# An antibody Fv on the strand face of PRELID2

The surface covered by this antibody Fv lay mostly on the β-strands of human PRELI domain-containing protein 2 (PRELID2). It was a polar face, where arginines, a lysine and a histidine stood among glutamates and serines.

Target sequence: MGVSVDVHQVYKYPFEQVVASFLRKYPNPMDKNVISVKIMEEKRDESTGVIYRKRIAICQNVVPEILRKSLSTLVILCWKKVSILKVPNIQLEEESWLNPRERNMAIRSHCLTWTQYASMKEESVFRESMENPNWTEFIQRGRISITGVGFLNCVLETFASTFLRQGAQKGIRIMEMLLKEQCGAPLAE

Starting Fv: VH: QVQLQESGAGLVKPSETLSLTCGVAGGSFSGYYWSWIRQPPGKGLEWIGDIYKTGWTDYNPSLKSRVTISVDTSKSQFSLKLSSVTAADTAVYYCARGLDYFGSDAFDIWGQGTLVTVSS VL: DIQMTQSPSILSASVGDRVTITCRASQSISSWLAWYQQKPGKAPTLVIYKASSLESGVPSRFSGTESGTEFTLTISSLQPDDFATYYCQQYSGYPLTFGQGTKLEIK

Folding the sequences together gives this model.
């Protein structure tokens, strides 16, 4: 059992501008839940020009606060039994492959926290739009599966799906604001 | 060209542990999810789980209590262990690579498959 | 679990025929669907990914379409090499699940 959250967005800005804004997105003062981001590895493949980067993000764990505000007694009881959900912070691993020559970038993220109970991963691509070479297509796919809390798995997956969807919309809003700030009005058509 | 090859014992006794290894040749281990998939004789396909180079795994919930997938990047190998097997675990076992395009869980390269029979 | 239901289970056809195989998901899976071809004694091979994208090296007579939760694999002019069993597979949610298969046989 699991849920998927899919995002498809076209930014009306060229690939290089979108990628530059994306790389500024973290740390971003508009996203208060991200505590820190550390680059763990960075490599350039001279033959292809592809730039690989691995980062670790530390984010505030808001799950206990959300569960504590739940009116469902069964959700609260399950949360109390699973002590790993009470960790203060969550750890995300992010990898990116930027290909300047092909004008695309792939990103893959894993949640390293709660792996006994949950699988959370995200994949994204930025690429030149087929419709307009001055536009950038963004495709993102987040997946979550929770297996360690019995009959409440579906309820917790629904909550997590809501947060993934809201987080994706927030990410799009931040990107649009950064692009407008750095690059002006979106390019029409 | 990337090639995958399963290896391991083809006969396993009930209640014992099925153990298989997939060797990856001719390509990079990095950037892909690596899966185990099985097919009982004359039946359809069942996904068992996947692993990433860092050891990060996903398991089919129906098998999660019995399955362990592991990786050895220095040997370009990943492995399957399925404990407490029964006759229902008799199947052809495949290893497979997820697509490079987004690291999707569509499988673009498969091993040849190896039949594992659970019999006393 | 997301159930994938294929129809028909067995399809008899002749070389040159246009054939269609359908696969229905028990819930929305967006475009996260793949089609595989499997010949007896062989591993599956990827034909279509993301509902409609043709895998490299696959002949252009193969195509995929989607409408809601229904997905269709079409072979526009059947060739002798195309007689096989076909599986759909969703990769929207965990566990990953396959359809039960459609055997495409020579008439």
């Amino acid at each position: 059992m699991g849920v998927s959250v899919d995002v498809h967005q076209v930014y009306k800005y060229p690939f290089e501008q979108v990628v530059a804004s994306f790389l500024r997105k973290y740390p971003n003062p508009m996203d208060k839940n991200v505590i820190s981001v550390k680059i763990m590895e960075e490599k350039r493949d001279e033959s292809t020009g592809v730039i690989y980067r691995k980062r670790i993000a530390i984010c505030q764990n808001v799950v206990p606060e959300i569960l504590r505000k739940s009116l469902s007694t069964l959700v609260i009881l399950c949360w109390k039994k699973v002590s790993i959900l009470k960790v203060p912070n969550i750890q995300l691993e992010e990898e990116s492959w930027l290909n300047p020559r092909e004008r695309n970038m792939a990103i893959r993220s894993h949640c390293l926290t709660w792996t006994q109970y949950a699988s959370m991963k995200e994949e994204s691509v930025f690429r030149e739009s087929m419709e307009n070479p001055n536009w950038t297509e963004f495709i993102q796919r987040g997946r979550i599966s929770i297996t360690g809390v019995g009959f409440l798995n579906c309820v917790l997956e629904t909550f997590a799906s809501t947060f993934l969807r809201q987080g994706a919309q927030k990410g799009i809003r931040i990107m649009e604001m950064l692009l407008k700030e750095q690059c002006g009005a979106p390019l029409a058509e | 060209q990337v090639q995958l090859q399963e290896s391991g014992a083809g006969l396993v006794k009930p209640s014992e542990t099925l153990s298989l290894t997939c060797g990856v040749a001719g390509g990079s281990f990095s950037g892909y999810y690596w899966s185990w998939i099985r097919q009982p004789p004359g039946k359809g396909l069942e996904w068992i789980g996947d692993i990433y180079k860092t050891g990060w795994t996903d398991y089919n919930p129906s098998l999660k209590s019995r399955v362990t997938i592991s990786v050895d990047t220095s040997k370009s190998q990943f492995s399957l262990k399925l404990s407490s097997v029964t006759a229902a675990d008799t199947a052809v076992y495949y290893c497979a690579r997820g697509l490079d395009y987004f690291g999707s869980d569509a499988f673009d390269i498969w091993g040849q498959g190896t039949l594992v029979t659970v019999s006393s | 679990d997301i159930q994938m239901t294929q129809s028909p289970s067995i399809l008899s056809a002749s070389v040159g025929d246009r054939v269609t195989i359908t696969c229905r998901a028990s819930q929305s899976i967006s475009s996260w669907l793949a089609w595989y071809q499997q010949k007896p004694g062989k591993a599956p091979t990827l034909v279509i990914y993301k509902a409609s994208s043709l895998e490299s090296g696959v002949p252009s007579r193969f195509s995929g379409t989607e409408s809601g939760t229904e997905f269709t694999l079409t072979i526009s002019s059947l060739q002798p090499d195309d007689f096989a069993t076909y599986y759909c597979q969703q990769y929207s949610g965990y566990p990953l699940t396959f359809g039960q298969g459609t055997k495409l046989e020579i008439k």

Binder residues are marked VH or VL and numbered sequentially along each chain, not by an antibody scheme. All structures and outcomes were computed predictions, untested by experiment. Each mutant was made from, and compared with, the best design so far, called the working design.

## CDR-H1 at target H110

The first mutant, VH Y33E, replaced a tyrosine that lay against target R108, H110 and K121 and hydrogen-bonded to H110. Relative to the working design, it was predicted to bind far worse. The Fv could not be placed reliably. Although a carboxylate might seem suited to such basic neighbours, it probably could not replace the ring's broad packing surface.

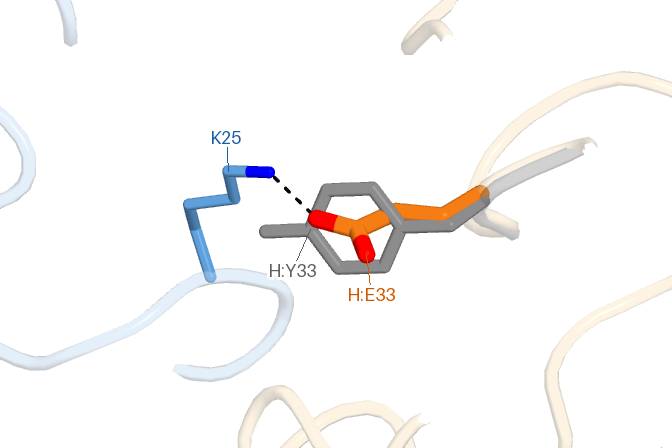
VH Y33E near target K25, with the old binder laid onto the new pose, the old side chain gray, the new one orange and the target blue. Only one of the repeated predictions is pictured each time, with dashes for its possible hydrogen bonds; the discussion ignores those that don't recur across predictions.

## CDR-H2 and CDR-L3

VH D50E/VL S92D lengthened an aspartate salt-bridged to target K121 and replaced a serine that grazed target S4 and R143. The change was predicted to help binding, and both mutations entered the working design. VH E50 kept the bridge, while VL D92 sat near the like charge of target D6. VH D58 lost its own bridge to K121 and settled against target S119, the VH T57 backbone bonded to S119, and VH T54 met target E93. Better seating of CDR-H2 may explain the gain, but neither mutation was tested alone.

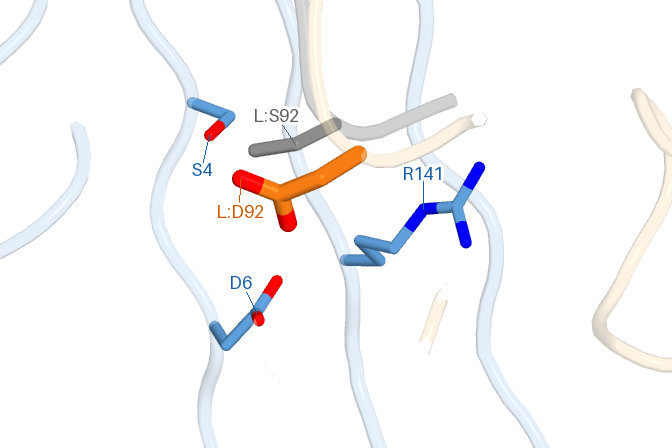
VL S92D with target S4, D6 and R141.

## The base of CDR-H3

VH L99D altered a leucine with no lasting target contact. With this mutation, the modelled binder held the target far less firmly. No dependable pose emerged. Target contacts did not explain the loss; the leucine may have supported the loop from within.

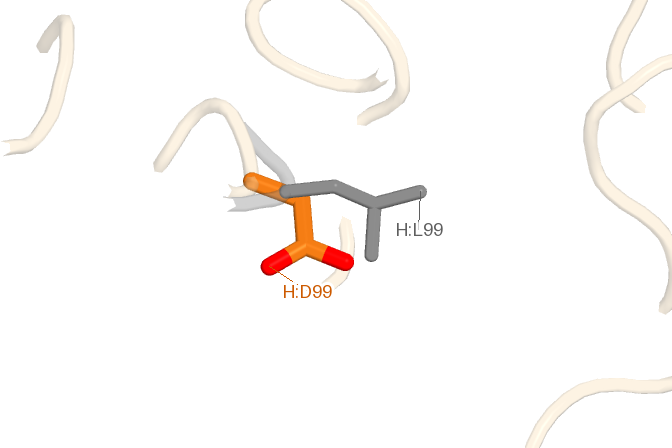
VH L99D, with no target residue close enough to draw.

## CDR-H2 beside target E93

VH T54A removed the hydroxyl and a methyl group from the threonine resting on target E93. Predicted binding under T54A was severely impaired. The Fv's position became uncertain, suggesting that something trimmed away had mattered to the contact or the loop's shape.

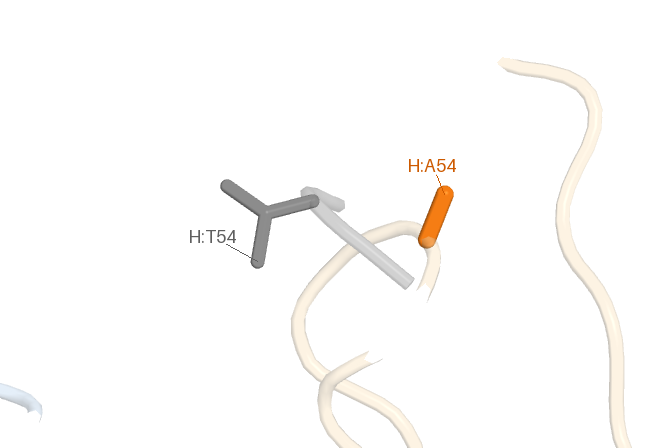
VH T54A, with the old binder laid onto the new pose and no target residue in drawing range.

VH T54Y exchanged the same threonine, beside target E93, for a large phenolic side chain. In the computational screen, it was predicted to weaken binding greatly. Again there was no trustworthy pose. The ring was perhaps too bulky, or held its hydroxyl too far from the backbone.

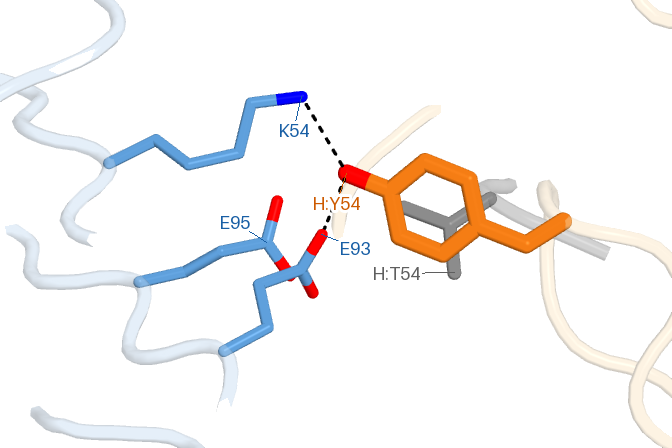
VH T54Y with target K54, E93 and E95.

VH T54S took only the methyl group from the threonine packed against target E93. It was likely a slight improvement in predicted binding, and was carried forward. The serine scarcely reached E93, and the VL D92 backbone gained a hydrogen bond to target S4. Together, the three substitutions suggested that a small hydroxyl-bearing side chain mattered more than packing on E93.

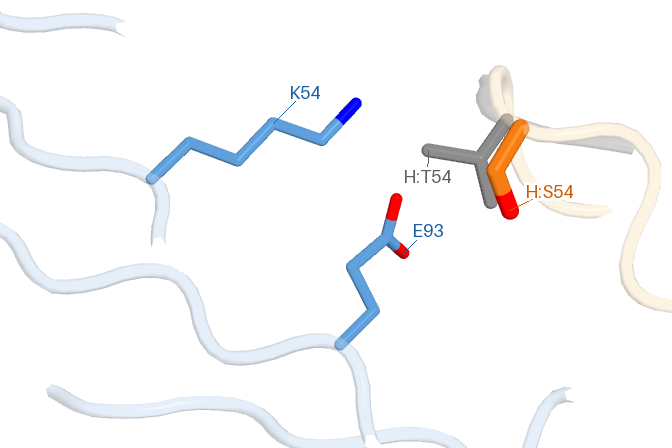
VH T54S with target K54 and E93.

## Around target K121 and S119

VH D105E lengthened the CDR-H3 aspartate that formed salt bridges with target K121 and R143. Relative to the working design, it was expected to bind far worse. Both bridges survived, and hydrogen bonds appeared elsewhere to target E123 and R141. However, CDR-H2 lost the links from VH K53 to target E95, VH W56 to target M120, and VH D58 to target S145. The extra methylene may have shifted the Fv at that loop's expense.

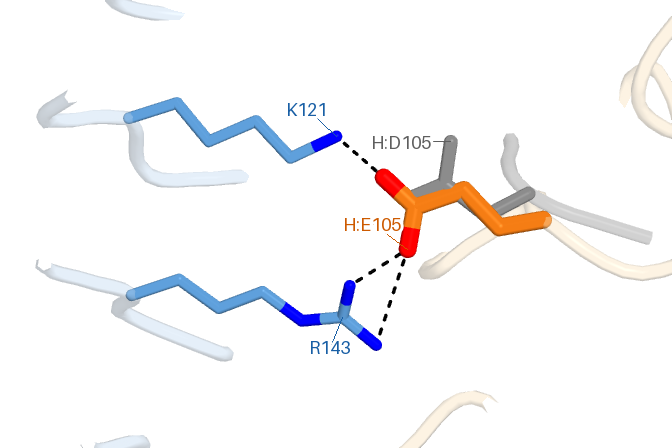
VH D105E with target K121 and R143.

VH Y33W enlarged the ring that contacted target R108, H110 and K121 and hydrogen-bonded to H110. The change was predicted to hurt binding badly, and left no reliable pose. Since glutamate had also fared poorly, the site probably depended on tyrosine's particular shape and hydroxyl placement.

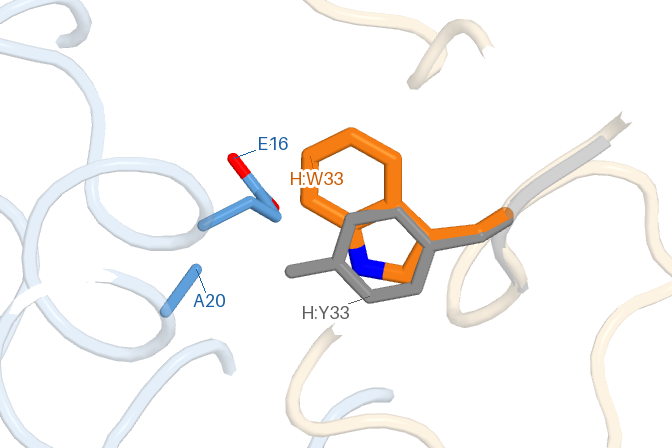
VH Y33W near target E16 and A20, with the old binder laid onto the new pose.

VH D58V replaced a CDR-H2 aspartate that leaned on target S119 and hydrogen-bonded to it and to target S145. With D58V, the modelled binder held the target more firmly, and this mutant became the working design. Valine kept the packing on S119 without either hydrogen bond. Because the aspartate had already lost its bridge to target K121, a nonpolar group may have spared the cost of stripping water from an unpaired charge.

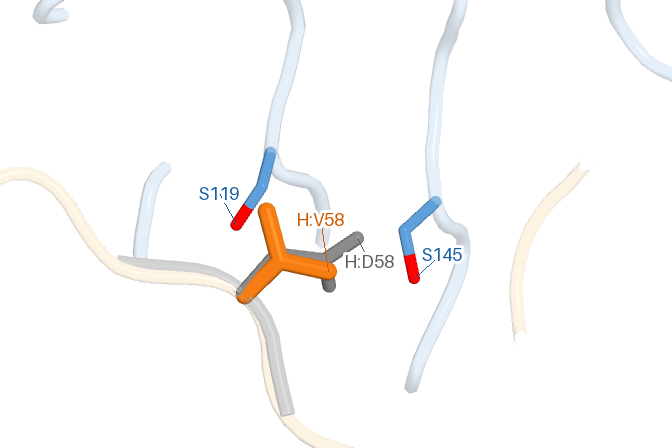
VH D58V with target S119 and S145.

## CDR-H3 and CDR-H1, from target R108 to R141

VH L99E put an acid in place of the leucine, which by now brushed target R108. Computed binding under L99E was severely impaired. No settled pose was found. Both acids had thus fared badly despite the nearby arginine, suggesting that this position needed nonpolar bulk or could not tolerate negative charge.

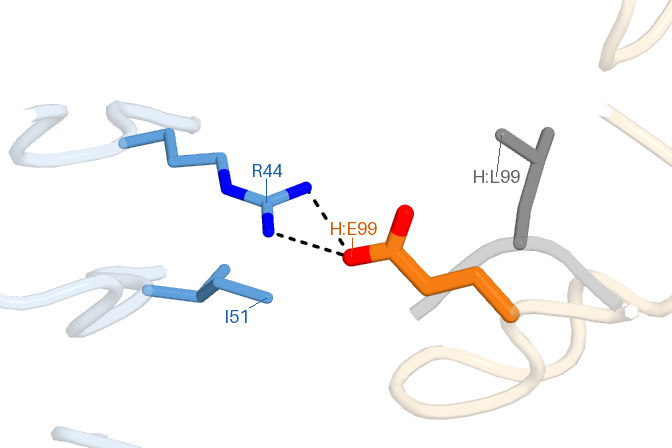
VH L99E near target R44 and I51, with the old binder laid onto the new pose.

VH D100E extended an aspartate salt-bridged to target R108. In the computational screen, it was predicted to weaken binding. The bridge gave way to a backbone hydrogen bond with R108. VH F102 also lost its packing on target E123, and VH K64 its bond to the target Q116 backbone. The longer side chain probably carried its charge out of register with the arginine.

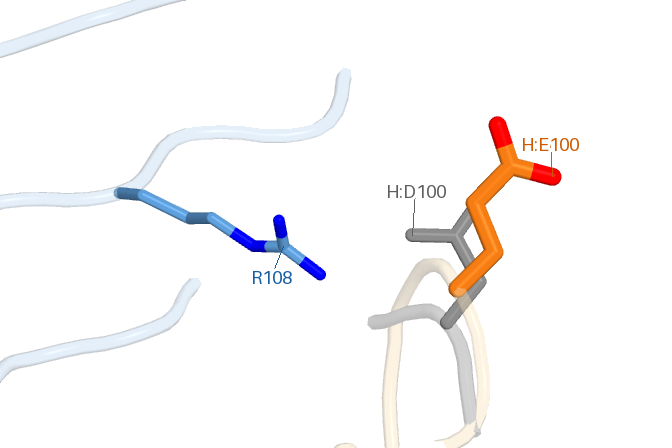
VH D100E with target R108.

VH F102I replaced a phenylalanine that spread across target E123, S124, V125, I139, Q140 and R141, with its backbone bonded to R141. It was likely a major setback for predicted binding. The complex could not be modelled with confidence. Branched isoleucine presumably could not cover these strands as a flat ring had.

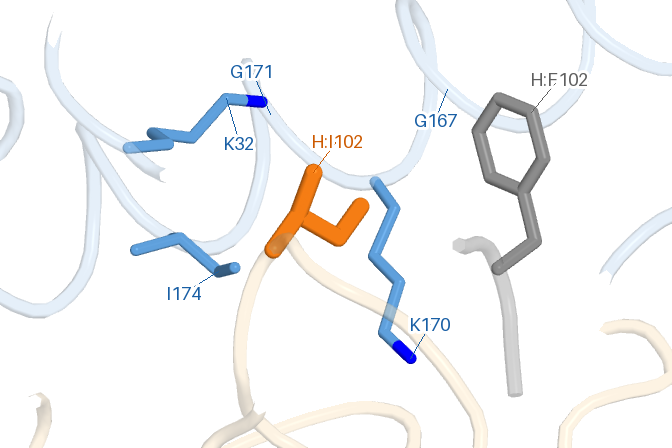
VH F102I near target K32, K170 and I174, with the old binder laid onto the new pose.

VH Y32Q/Y101L removed two tyrosines, the first in CDR-H1 and lightly touching target R108, the second in CDR-H3 and resting on target A106. Relative to the working design, the pair was predicted to bind far worse. Its placement was uncertain. Lost aromatic packing or loop support was a plausible cause, but neither mutation could be singled out.

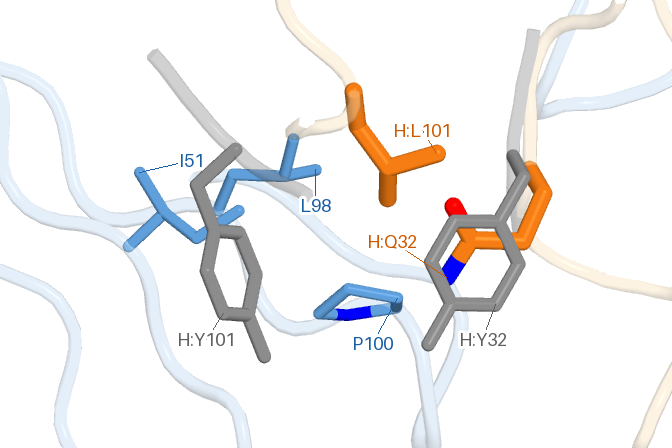
VH Y32Q/Y101L near target I51, L98 and P100, with the old binder laid onto the new pose.

## CDR-H2 over target M120

VH W56Y changed a tryptophan lying across target H110, S119, M120 and K121. The change was predicted to hurt binding greatly. Tyrosine touched the same residues and added a hydrogen bond to the M120 backbone, while VH K53 bonded to target Y52 and the VH L99 backbone to target R108. However, VH K64 lost its bond to target Q116 and its packing on target T147, and VH S104 lost its bond to target R143. The larger indole may have seated the Fv in a way that extra hydrogen bonds could not replace.

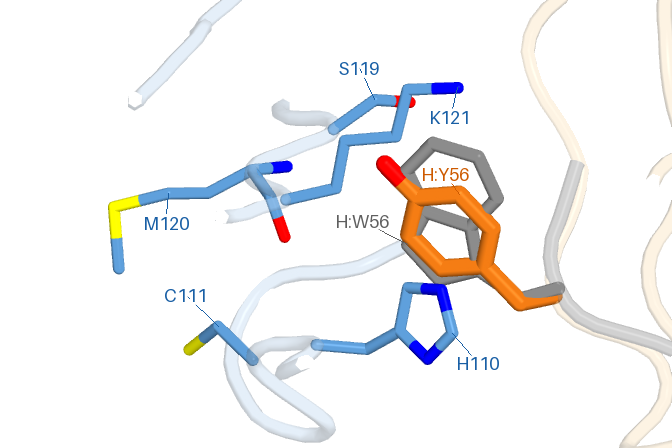
VH W56Y with target H110, C111, S119, M120 and K121.

## The interface as a whole

The best design carried VH D50E/T54S/D58V and VL S92D. It had a confidently modelled interface and was predicted to bind far better than the starting Fv.

Final Fv: VH: QVQLQESGAGLVKPSETLSLTCGVAGGSFSGYYWSWIRQPPGKGLEWIGEIYKSGWTVYNPSLKSRVTISVDTSKSQFSLKLSSVTAADTAVYYCARGLDYFGSDAFDIWGQGTLVTVSS VL: DIQMTQSPSILSASVGDRVTITCRASQSISSWLAWYQQKPGKAPTLVIYKASSLESGVPSRFSGTESGTEFTLTISSLQPDDFATYYCQQYDGYPLTFGQGTKLEIK

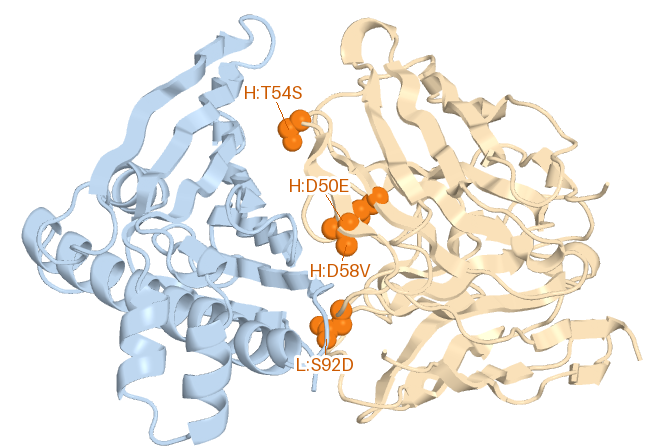
The final complex, with the target pale blue, the binder pale orange, and VH D50E/T54S/D58V and VL S92D as orange spheres.

The predictions favored aromatic side chains laid across the strands: tyrosine at VH 33 and tryptophan at VH 56 around target H110 and K121, and phenylalanine at VH 102 over target V125 and I139. They also favored acids of matched length opposite the basic residues, with aspartate at VH 100 for target R108 and at VH 105 for target K121 and R143. Glutamate at VH 50 also paired with K121, though its benefit was seen only alongside VL D92.

Elsewhere in CDR-H2, the predictions preferred a small hydroxyl-bearing residue at VH 54, and valine over aspartate at VH 58. They argued against acids at VH 33 or 99, longer acids at VH 100 or 105, alanine or a bulky ring at VH 54, resizing the main aromatic contacts, and removing VH Y32 and Y101 together.